The target was the flagellar assembly factor FliW from Bacillales, and the sequence used may represent one domain of the protein. The site was formed mainly by loops, with smaller contributions from strand and helix residues.

Target sequence: MQIETKFHGSLEIKDTDKWSFPKGLPGFEEEKEFTLLPIEGNDIFQVLQSTKTPAVAFIVANPYTLIDDYSFDIDEPTIELLGIQNPEDIMVLGVVSLKQPFENSTINLQAPLIFQLNNRKAKQMILNDNRFDIRQPIGKGGN

Starting design, a 65-residue minibinder: MKEEVERLLSGESMTLVFETDDDPERREEVEEIAEELRRKGFAVYVFWFEENGELRFVYLIWRRR

Backbone model:
Amino acid sequence: MQIETKFHGSLEIKDTDKWSFPKGLPGFEEEKEFTLLPIEGNDIFQVLQSTKTPAVAFIVANPYTLIDDYSFDIDEPTIELLGIQNPEDIMVLGVVSLKQPFENSTINLQAPLIFQLNNRKAKQMILNDNRFDIRQPIGKGGN
Amino acid sequence: MKEEVERLLSGESMTLVFETDDDPERREEVEEIAEELRRKGFAVYVFWFEENGELRFVYLIWRRR
Repeated sequence: MQIETKFHGSLEIKDTDKWSFPKGLPGFEEEKEFTLLPIEGNDIFQVLQSTKTPAVAFIVANPYTLIDDYSFDIDEPTIELLGIQNPEDIMVLGVVSLKQPFENSTINLQAPLIFQLNNRKAKQMILNDNRFDIRQPIGKGGN
Repeated sequence: MKEEVERLLSGESMTLVFETDDDPERREEVEEIAEELRRKGFAVYVFWFEENGELRFVYLIWRRR
């Protein structure tokens, strides 16, 4: 399948590279299908790219490599929607905002992206938890 | 900008970000710095975003291994 992307030009992707977002994303509810694209040579950041809408793309990263003591319970609607049975079924990413200076860059910990590895469904889950910040710093000062 | 580059070159920081709008002079200044860093072996990746009809460019720069 050929797609147009925001930062990677025209790409060929396989069906196994697609992620289904049955509920879309908050603010992008009509965007039901994404793919994860690498930033070549960088193993911290990736791009979550809509397969349908080239202008819709988000920078994402693994919050567990950036933030100490990040944990949360997955709510029942998300468990049911994604068919989660075990913790190893899932991968978690957070949406990143890159800032100058880099120490001011942030990751959204209030709204993790939950990816189910077995069925390739995903959802952005909104946490109701005051421990976590929408704009959590990921630079040196954020530790 | 100068202190941020020095910290990257020394290894004190792992990652550098520059932001600029689409003003030609400001964009060219950032491009010169980015090209110098590429020549020194750093990777440079450029993102762009459109907010309220204005383009914003984000240069992500890190040391290749």

On the target, the site included the loop residues K6 and F7, a second loop around I39 to F45, and a third from S97 to P101 that led into the helical residues F102 and E103. The strand residues V47 and I59 and the C-terminal G142 and N143 completed it. All structures were computer models, and all effects on binding were predicted from them rather than measured. Each trial was compared with the working design, the best variant up to that point.

## Trial 1: F49A

The F49A replacement was predicted to diminish binding. In the starting design, F49 on the binder's second strand rested against target F7. Alanine reduced that ring to a methyl group, and the variant could not be placed reliably on the target, suggesting that the aromatic pairing helped to seat the strand. F49 was retained.

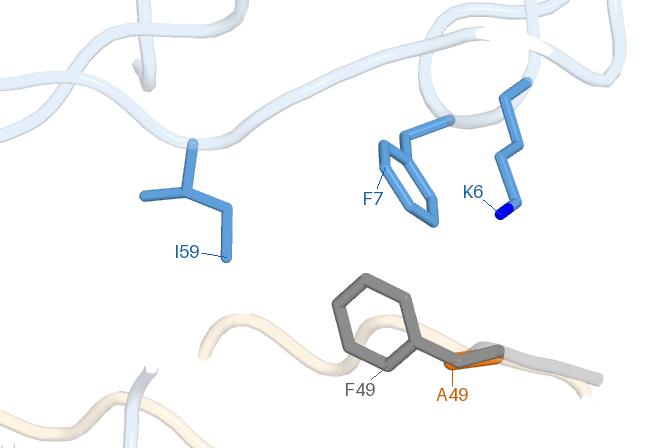
F49A laid onto the earlier design's pose, with the old side chain in gray, the new one in orange and target K6, F7 and I59 in blue. The close-ups each come from a single predicted structure, whose polar contacts are dashed; the description keeps to bonds found in a majority of the models.

## Trial 2: V58G

With V58G, the design was predicted to bind more weakly. V58, on the binder's third strand, had made a hydrophobic contact with target L98, and no dependable pose emerged without it. Glycine has no side chain and generally favors strands less than valine does, so lost packing and a looser backbone may both have contributed. The replacement was dropped.

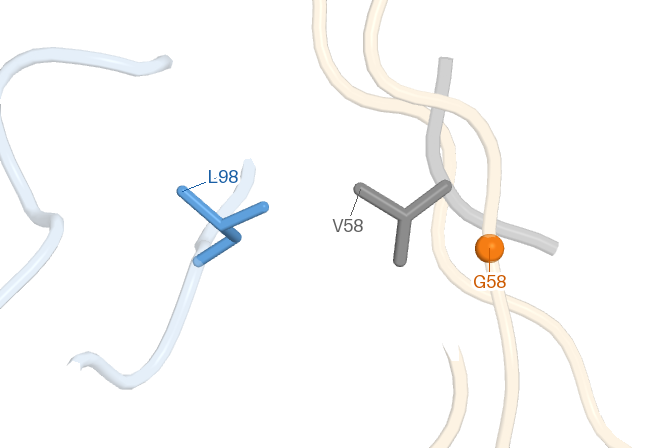
The binder's V58G replacement beside target L98.

## Trial 3: F47S

The F47S variant was expected to be a much weaker binder. From the second strand, F47 had reached target F7, I39, I59 and L98, bridging hydrophobic residues that lie far apart in sequence. A small, polar serine probably could not cover this patch, and the variant's position on the target was uncertain. The working design was unchanged.

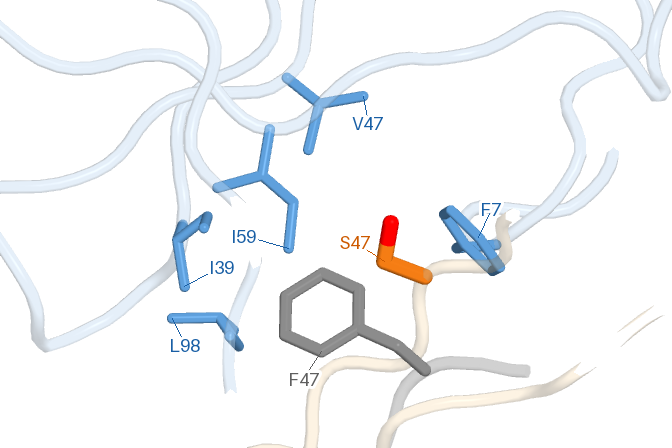
F47S among target F7, I39, V47, I59 and L98.

## Trial 4: V17Y

V17Y was predicted to diminish binding sharply. V17, on the binder's first strand, had lain against target K99, Q100 and F102. The tyrosine variant gave no trustworthy arrangement from which to read new contacts, but a large ring plausibly crowded a space that suited a compact, branched side chain. Valine was kept.

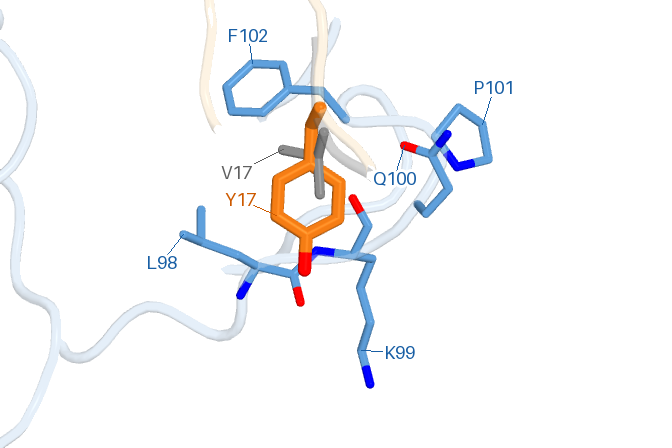
V17Y alongside the target segment from L98 to F102.

## Trial 5: E19K

The charge reversal E19K was predicted to make the design bind far worse. E19, on the first strand, had contacted target K99 and Q100, with hydrogen bonds to Q100 that involved the backbone of each partner. Lysine cannot accept a hydrogen bond through its side chain and may also have been repelled by K99. The complex became poorly defined, and E19 stayed.

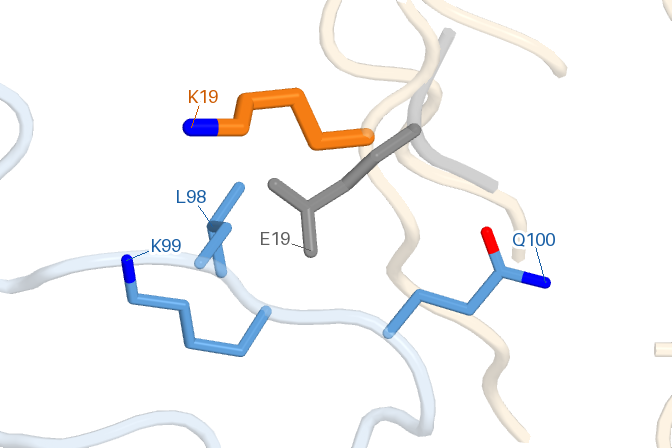
E19K laid onto the earlier design's pose, with target L98, K99 and Q100.

## Trial 6: W62Y

W62Y was predicted to boost binding. On the third strand, tyrosine preserved the packing of tryptophan against target I39, G41 and N42, while the hydrogen bond moved from the backbone of G41 to that of E40. Binder R65 gained a backbone-to-backbone hydrogen bond with G41, although binder Y45 lost its packing and hydrogen bond with target F7. The smaller ring may have let the binder's C-terminal end fit this loop better. The variant became the working design.

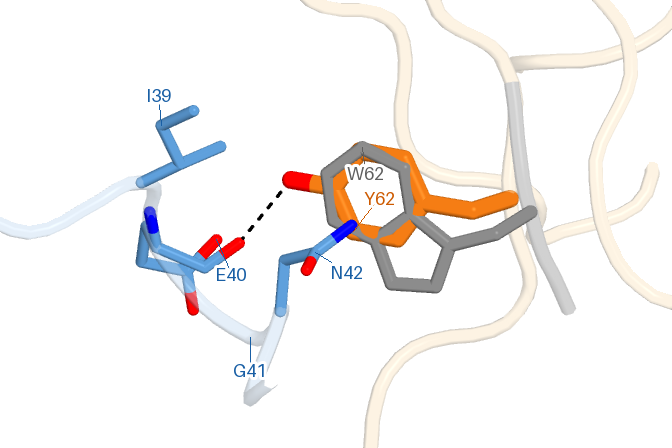
W62Y next to target I39, E40, G41 and N42.

## Trial 7: T15I/V46A

Together, T15I/V46A were predicted to diminish binding greatly. T15 on the first strand had leaned on target F102, whereas V46 on the second only grazed target F7. No reliable pose was found for the variant. Added bulk near F102 or a less stable second strand could have been responsible, but neither replacement was tested alone. Both were discarded.

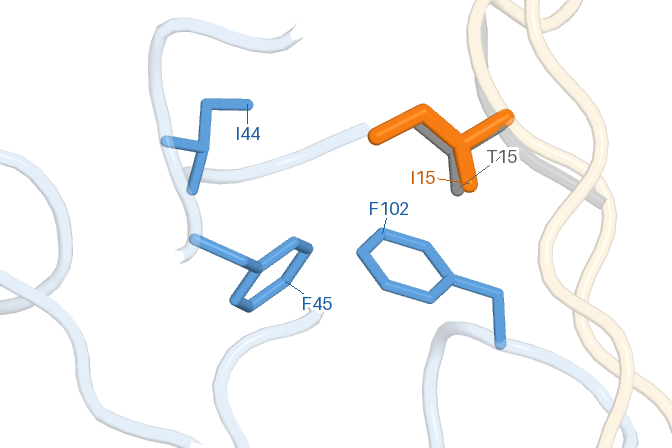
T15I laid onto the earlier design's pose, with target I44, F45 and F102.

## Trial 8: F18L

The F18L variant was predicted to bind more tightly. F18, on the first strand, had packed against target Q100, which leucine only brushed. New contacts appeared elsewhere, between binder E4 and target P101, binder M14 and target N143, and binder Y45 and target F7. The benefit therefore seemed indirect, perhaps arising from a small shift in how the binder sat. F18L was carried forward.

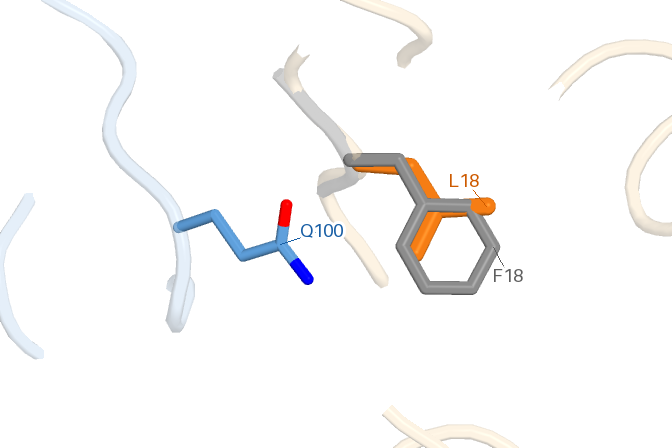
The binder's F18L replacement near target Q100.

## Trial 9: R65K

R65K was predicted to leave binding essentially unchanged. At the binder's C terminus, lysine kept both the main-chain hydrogen bond with target G41 and the packing against target D43, and it added a salt bridge to D43. Exposed salt bridges often contribute little because water competes for the charges, which may explain why the two basic residues fared alike. R65 remained in the working design.

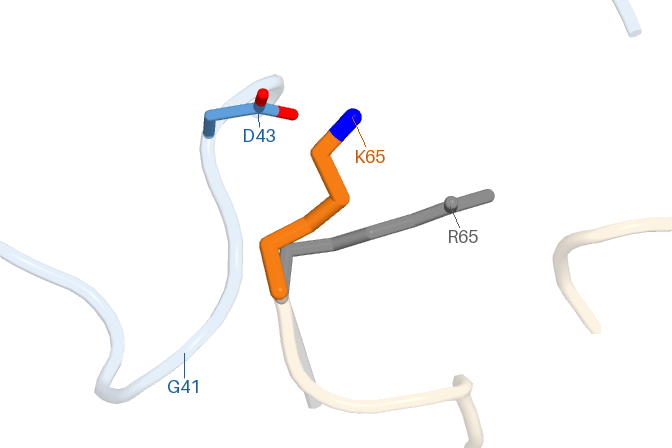
R65K with target G41 and D43.

## Trial 10: W48F

With W48F, the design was expected to be a far weaker binder. W48, on the second strand, had packed against target K6 and F7 and used its backbone to hydrogen-bond with K6. Although phenylalanine is also aromatic, the variant had no well-defined placement. The broader indole surface may have been needed to hold this loop, and tryptophan was retained.

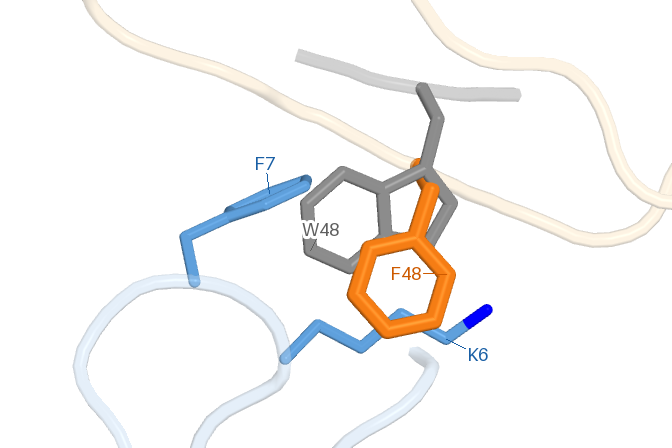
W48F beside target K6 and F7.

## Trial 11: E12A

The E12A variant was predicted to bind about as well as the working design. E12 sat in a binder loop with no consistent target contact, and alanine came only fleetingly near target G142 and N143. Little was apparently lost or gained at this peripheral position, and the replacement was not adopted.

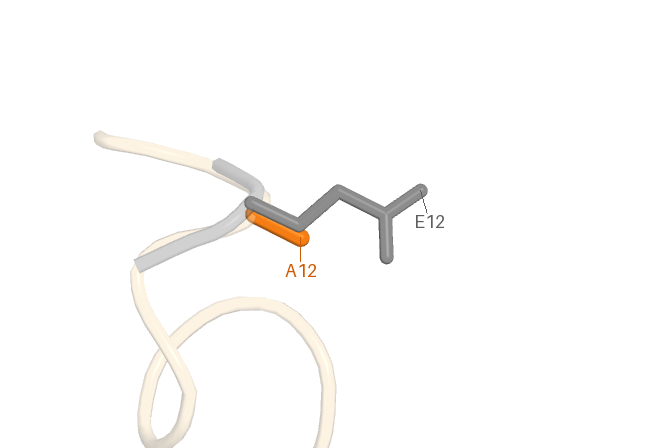
E12A, with no target residue close enough to be drawn.

## Trial 12: Y45A

Y45A was predicted to boost binding. Y45, on the second strand, had packed against target F7 and I39 and formed hydrogen bonds with target H8 and the F7 backbone. Alanine kept only a marginal contact with I39. Meanwhile, binder F49 regained packing against F7, and binder M14 lost its contact with target N143. Removing the tyrosine may have let the strand settle better around F7, so its many contacts were no guarantee of a net benefit. Y45A joined the working design.

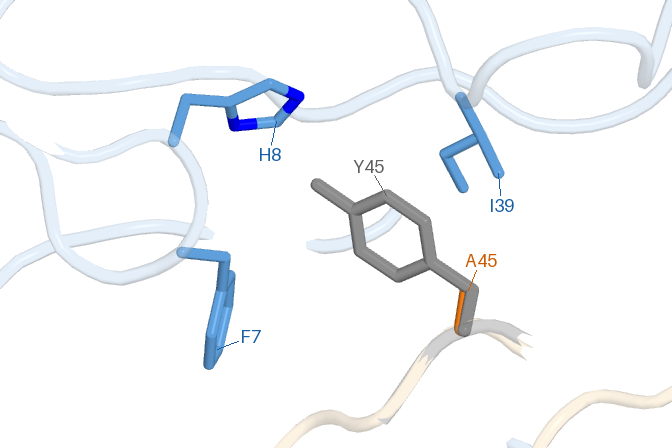
Y45A with target F7, H8 and I39.

## Trial 13: M1P

The M1P variant was predicted to bind much worse. Neither methionine nor proline at the binder's N terminus made a persistent contact with the target, so the contacts did not explain the result. The working design stayed as it was.

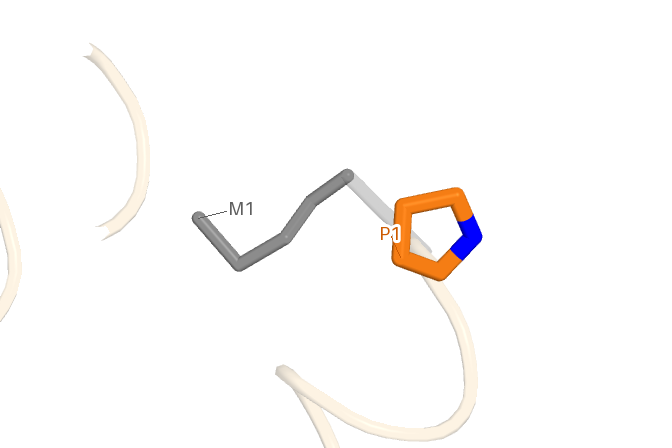
M1P, with the old binder laid onto the new pose and no target residue near enough to be drawn.

## Trial 14: E4R/F49W

The double replacement E4R/F49W was predicted to diminish binding severely. E4, in the binder's first helix, had hydrogen-bonded to target Q100 and rested on P101, while binder F49 had contacted target F7 and I59. The variant could not be positioned with confidence. Arginine may have disrupted the hydrogen bond, or tryptophan may have overfilled the hydrophobic patch, but the two effects could not be separated. Neither replacement was kept.

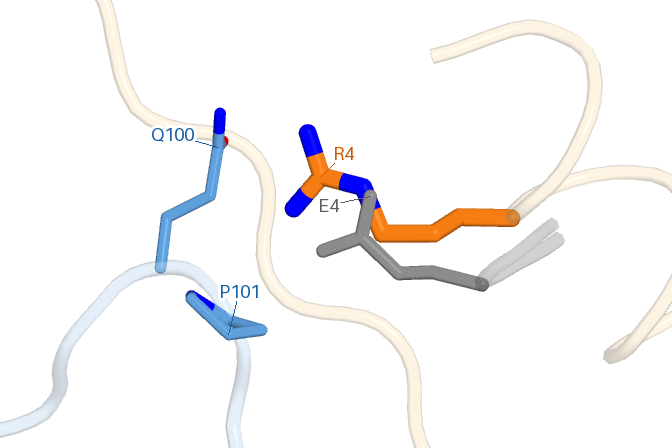
E4R near target Q100 and P101.

## Trial 15: F47V

With F47V, the design was predicted to bind far more weakly. In the working design, this second-strand ring lay against target F7, I39 and I59, and valine left the binding mode unresolved. Valine is hydrophobic and well suited to strands, yet it caused a large setback, as serine had. The position thus appeared to need the reach of the ring as well as its nonpolar character, and F47 was retained.

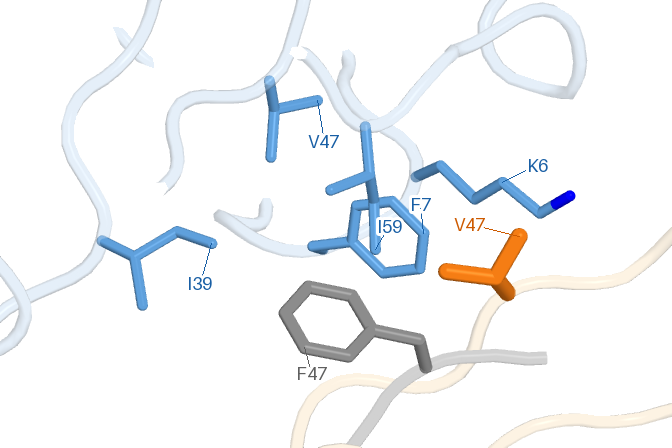
F47V among target K6, F7, I39, V47 and I59.

## Trial 16: F49K

F49K was expected to give a much weaker binder. The replacement exchanged the ring that contacted target F7 and I59 for a flexible, charged chain, and no credible pose resulted. As with alanine, aromatic packing was presumably lost. A positive charge may also have been unfavorable beside a hydrophobic surface flanked by target K6 and K99. Phenylalanine stayed.

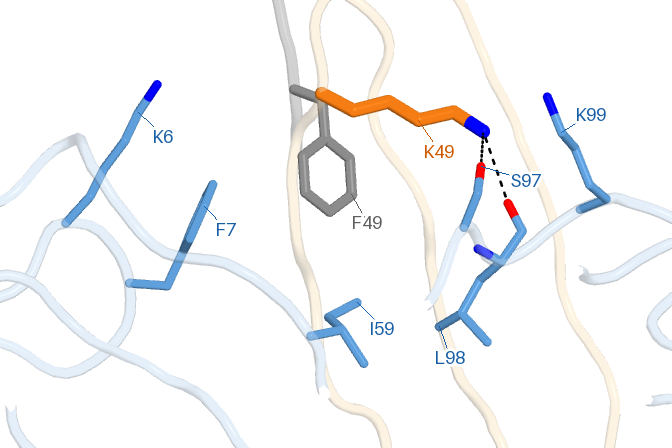
F49K with target K6, F7, I59, S97, L98 and K99.

## Trial 17: M1P/M14N

The M1P/M14N variant was predicted to bind better. Neither loop methionine had a stable target contact in the working design. Afterward, binder P1 lightly touched target Q100, and binder N14 formed a hydrogen bond with the backbone of target N143. Because M1P alone had been strongly unfavorable in the same background, the recovery pointed to M14N, plausibly through this bond. M14N was not tested without proline, however, and both replacements were carried forward.

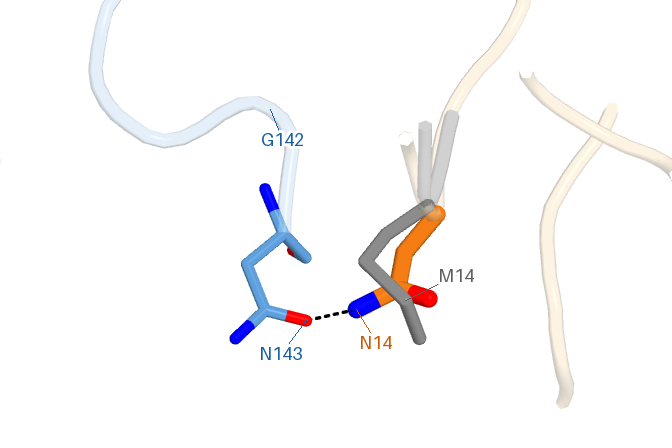
M14N beside target G142 and N143.

## Trial 18: L60F

L60F was predicted to diminish binding markedly. L60, on the binder's third strand, had fitted against target F45 and L98, whereas the phenylalanine variant lacked a convincing placement. The larger, more rigid ring probably did not fit the space available, despite being hydrophobic. Leucine was kept.

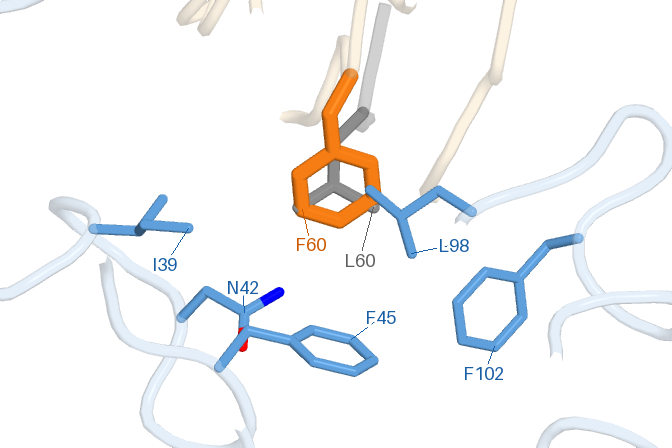
L60F among target I39, N42, F45, L98 and F102.

## The resulting design and its interface

The overall best design carried M1P/M14N/F18L/Y45A/W62Y and was predicted to bind far more tightly than the starting design, with a confidently modelled interface.

Final sequence: PKEEVERLLSGESNTLVLETDDDPERREEVEEIAEELRRKGFAVAVFWFEENGELRFVYLIYRRR

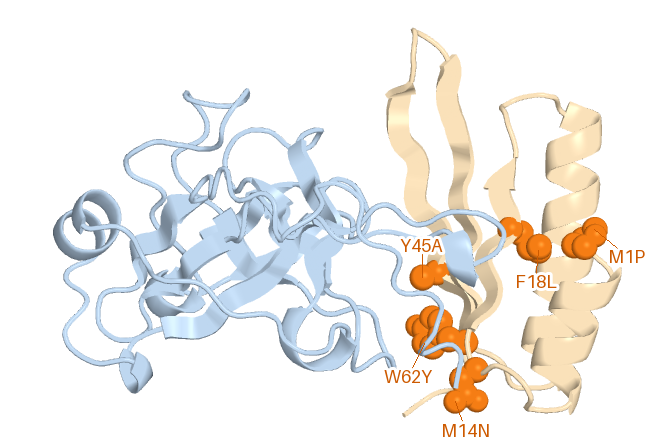
The whole final complex, with the target in pale blue, the binder in pale orange and the side chains that differ from the start as orange spheres.

The predictions favored a binder whose strands covered the hydrophobic surface formed by target F7, I39, F45, I59 and L98. On the binder, this meant phenylalanine at positions 47 and 49, tryptophan at 48 against target K6 and F7, and the aliphatic V58 and L60 against target L98. The compact binder residues T15 and V17 met target F102, although only position 17 was tested by itself.

Around this core, the predictions favored polar groups able to reach the target's backbone: binder E19 at target Q100, binder Y62 at target E40, and binder N14, tested alongside P1, at target N143. Arginine and lysine served similarly at binder position 65, near target G41 and D43. In the final model, the binder's first helix added a hydrogen bond from E4 to target Q100 and a salt bridge from R7 to target E103, neither of which was tested in isolation.

Side-chain size had to match each position. Leucine at binder position 18 and alanine at 45 were preferred to the original aromatic residues, whereas the predictions argued against shrinking positions 47, 48, 49 or 58, placing aromatic rings at 17 or 60, or introducing lysine at 19 or 49.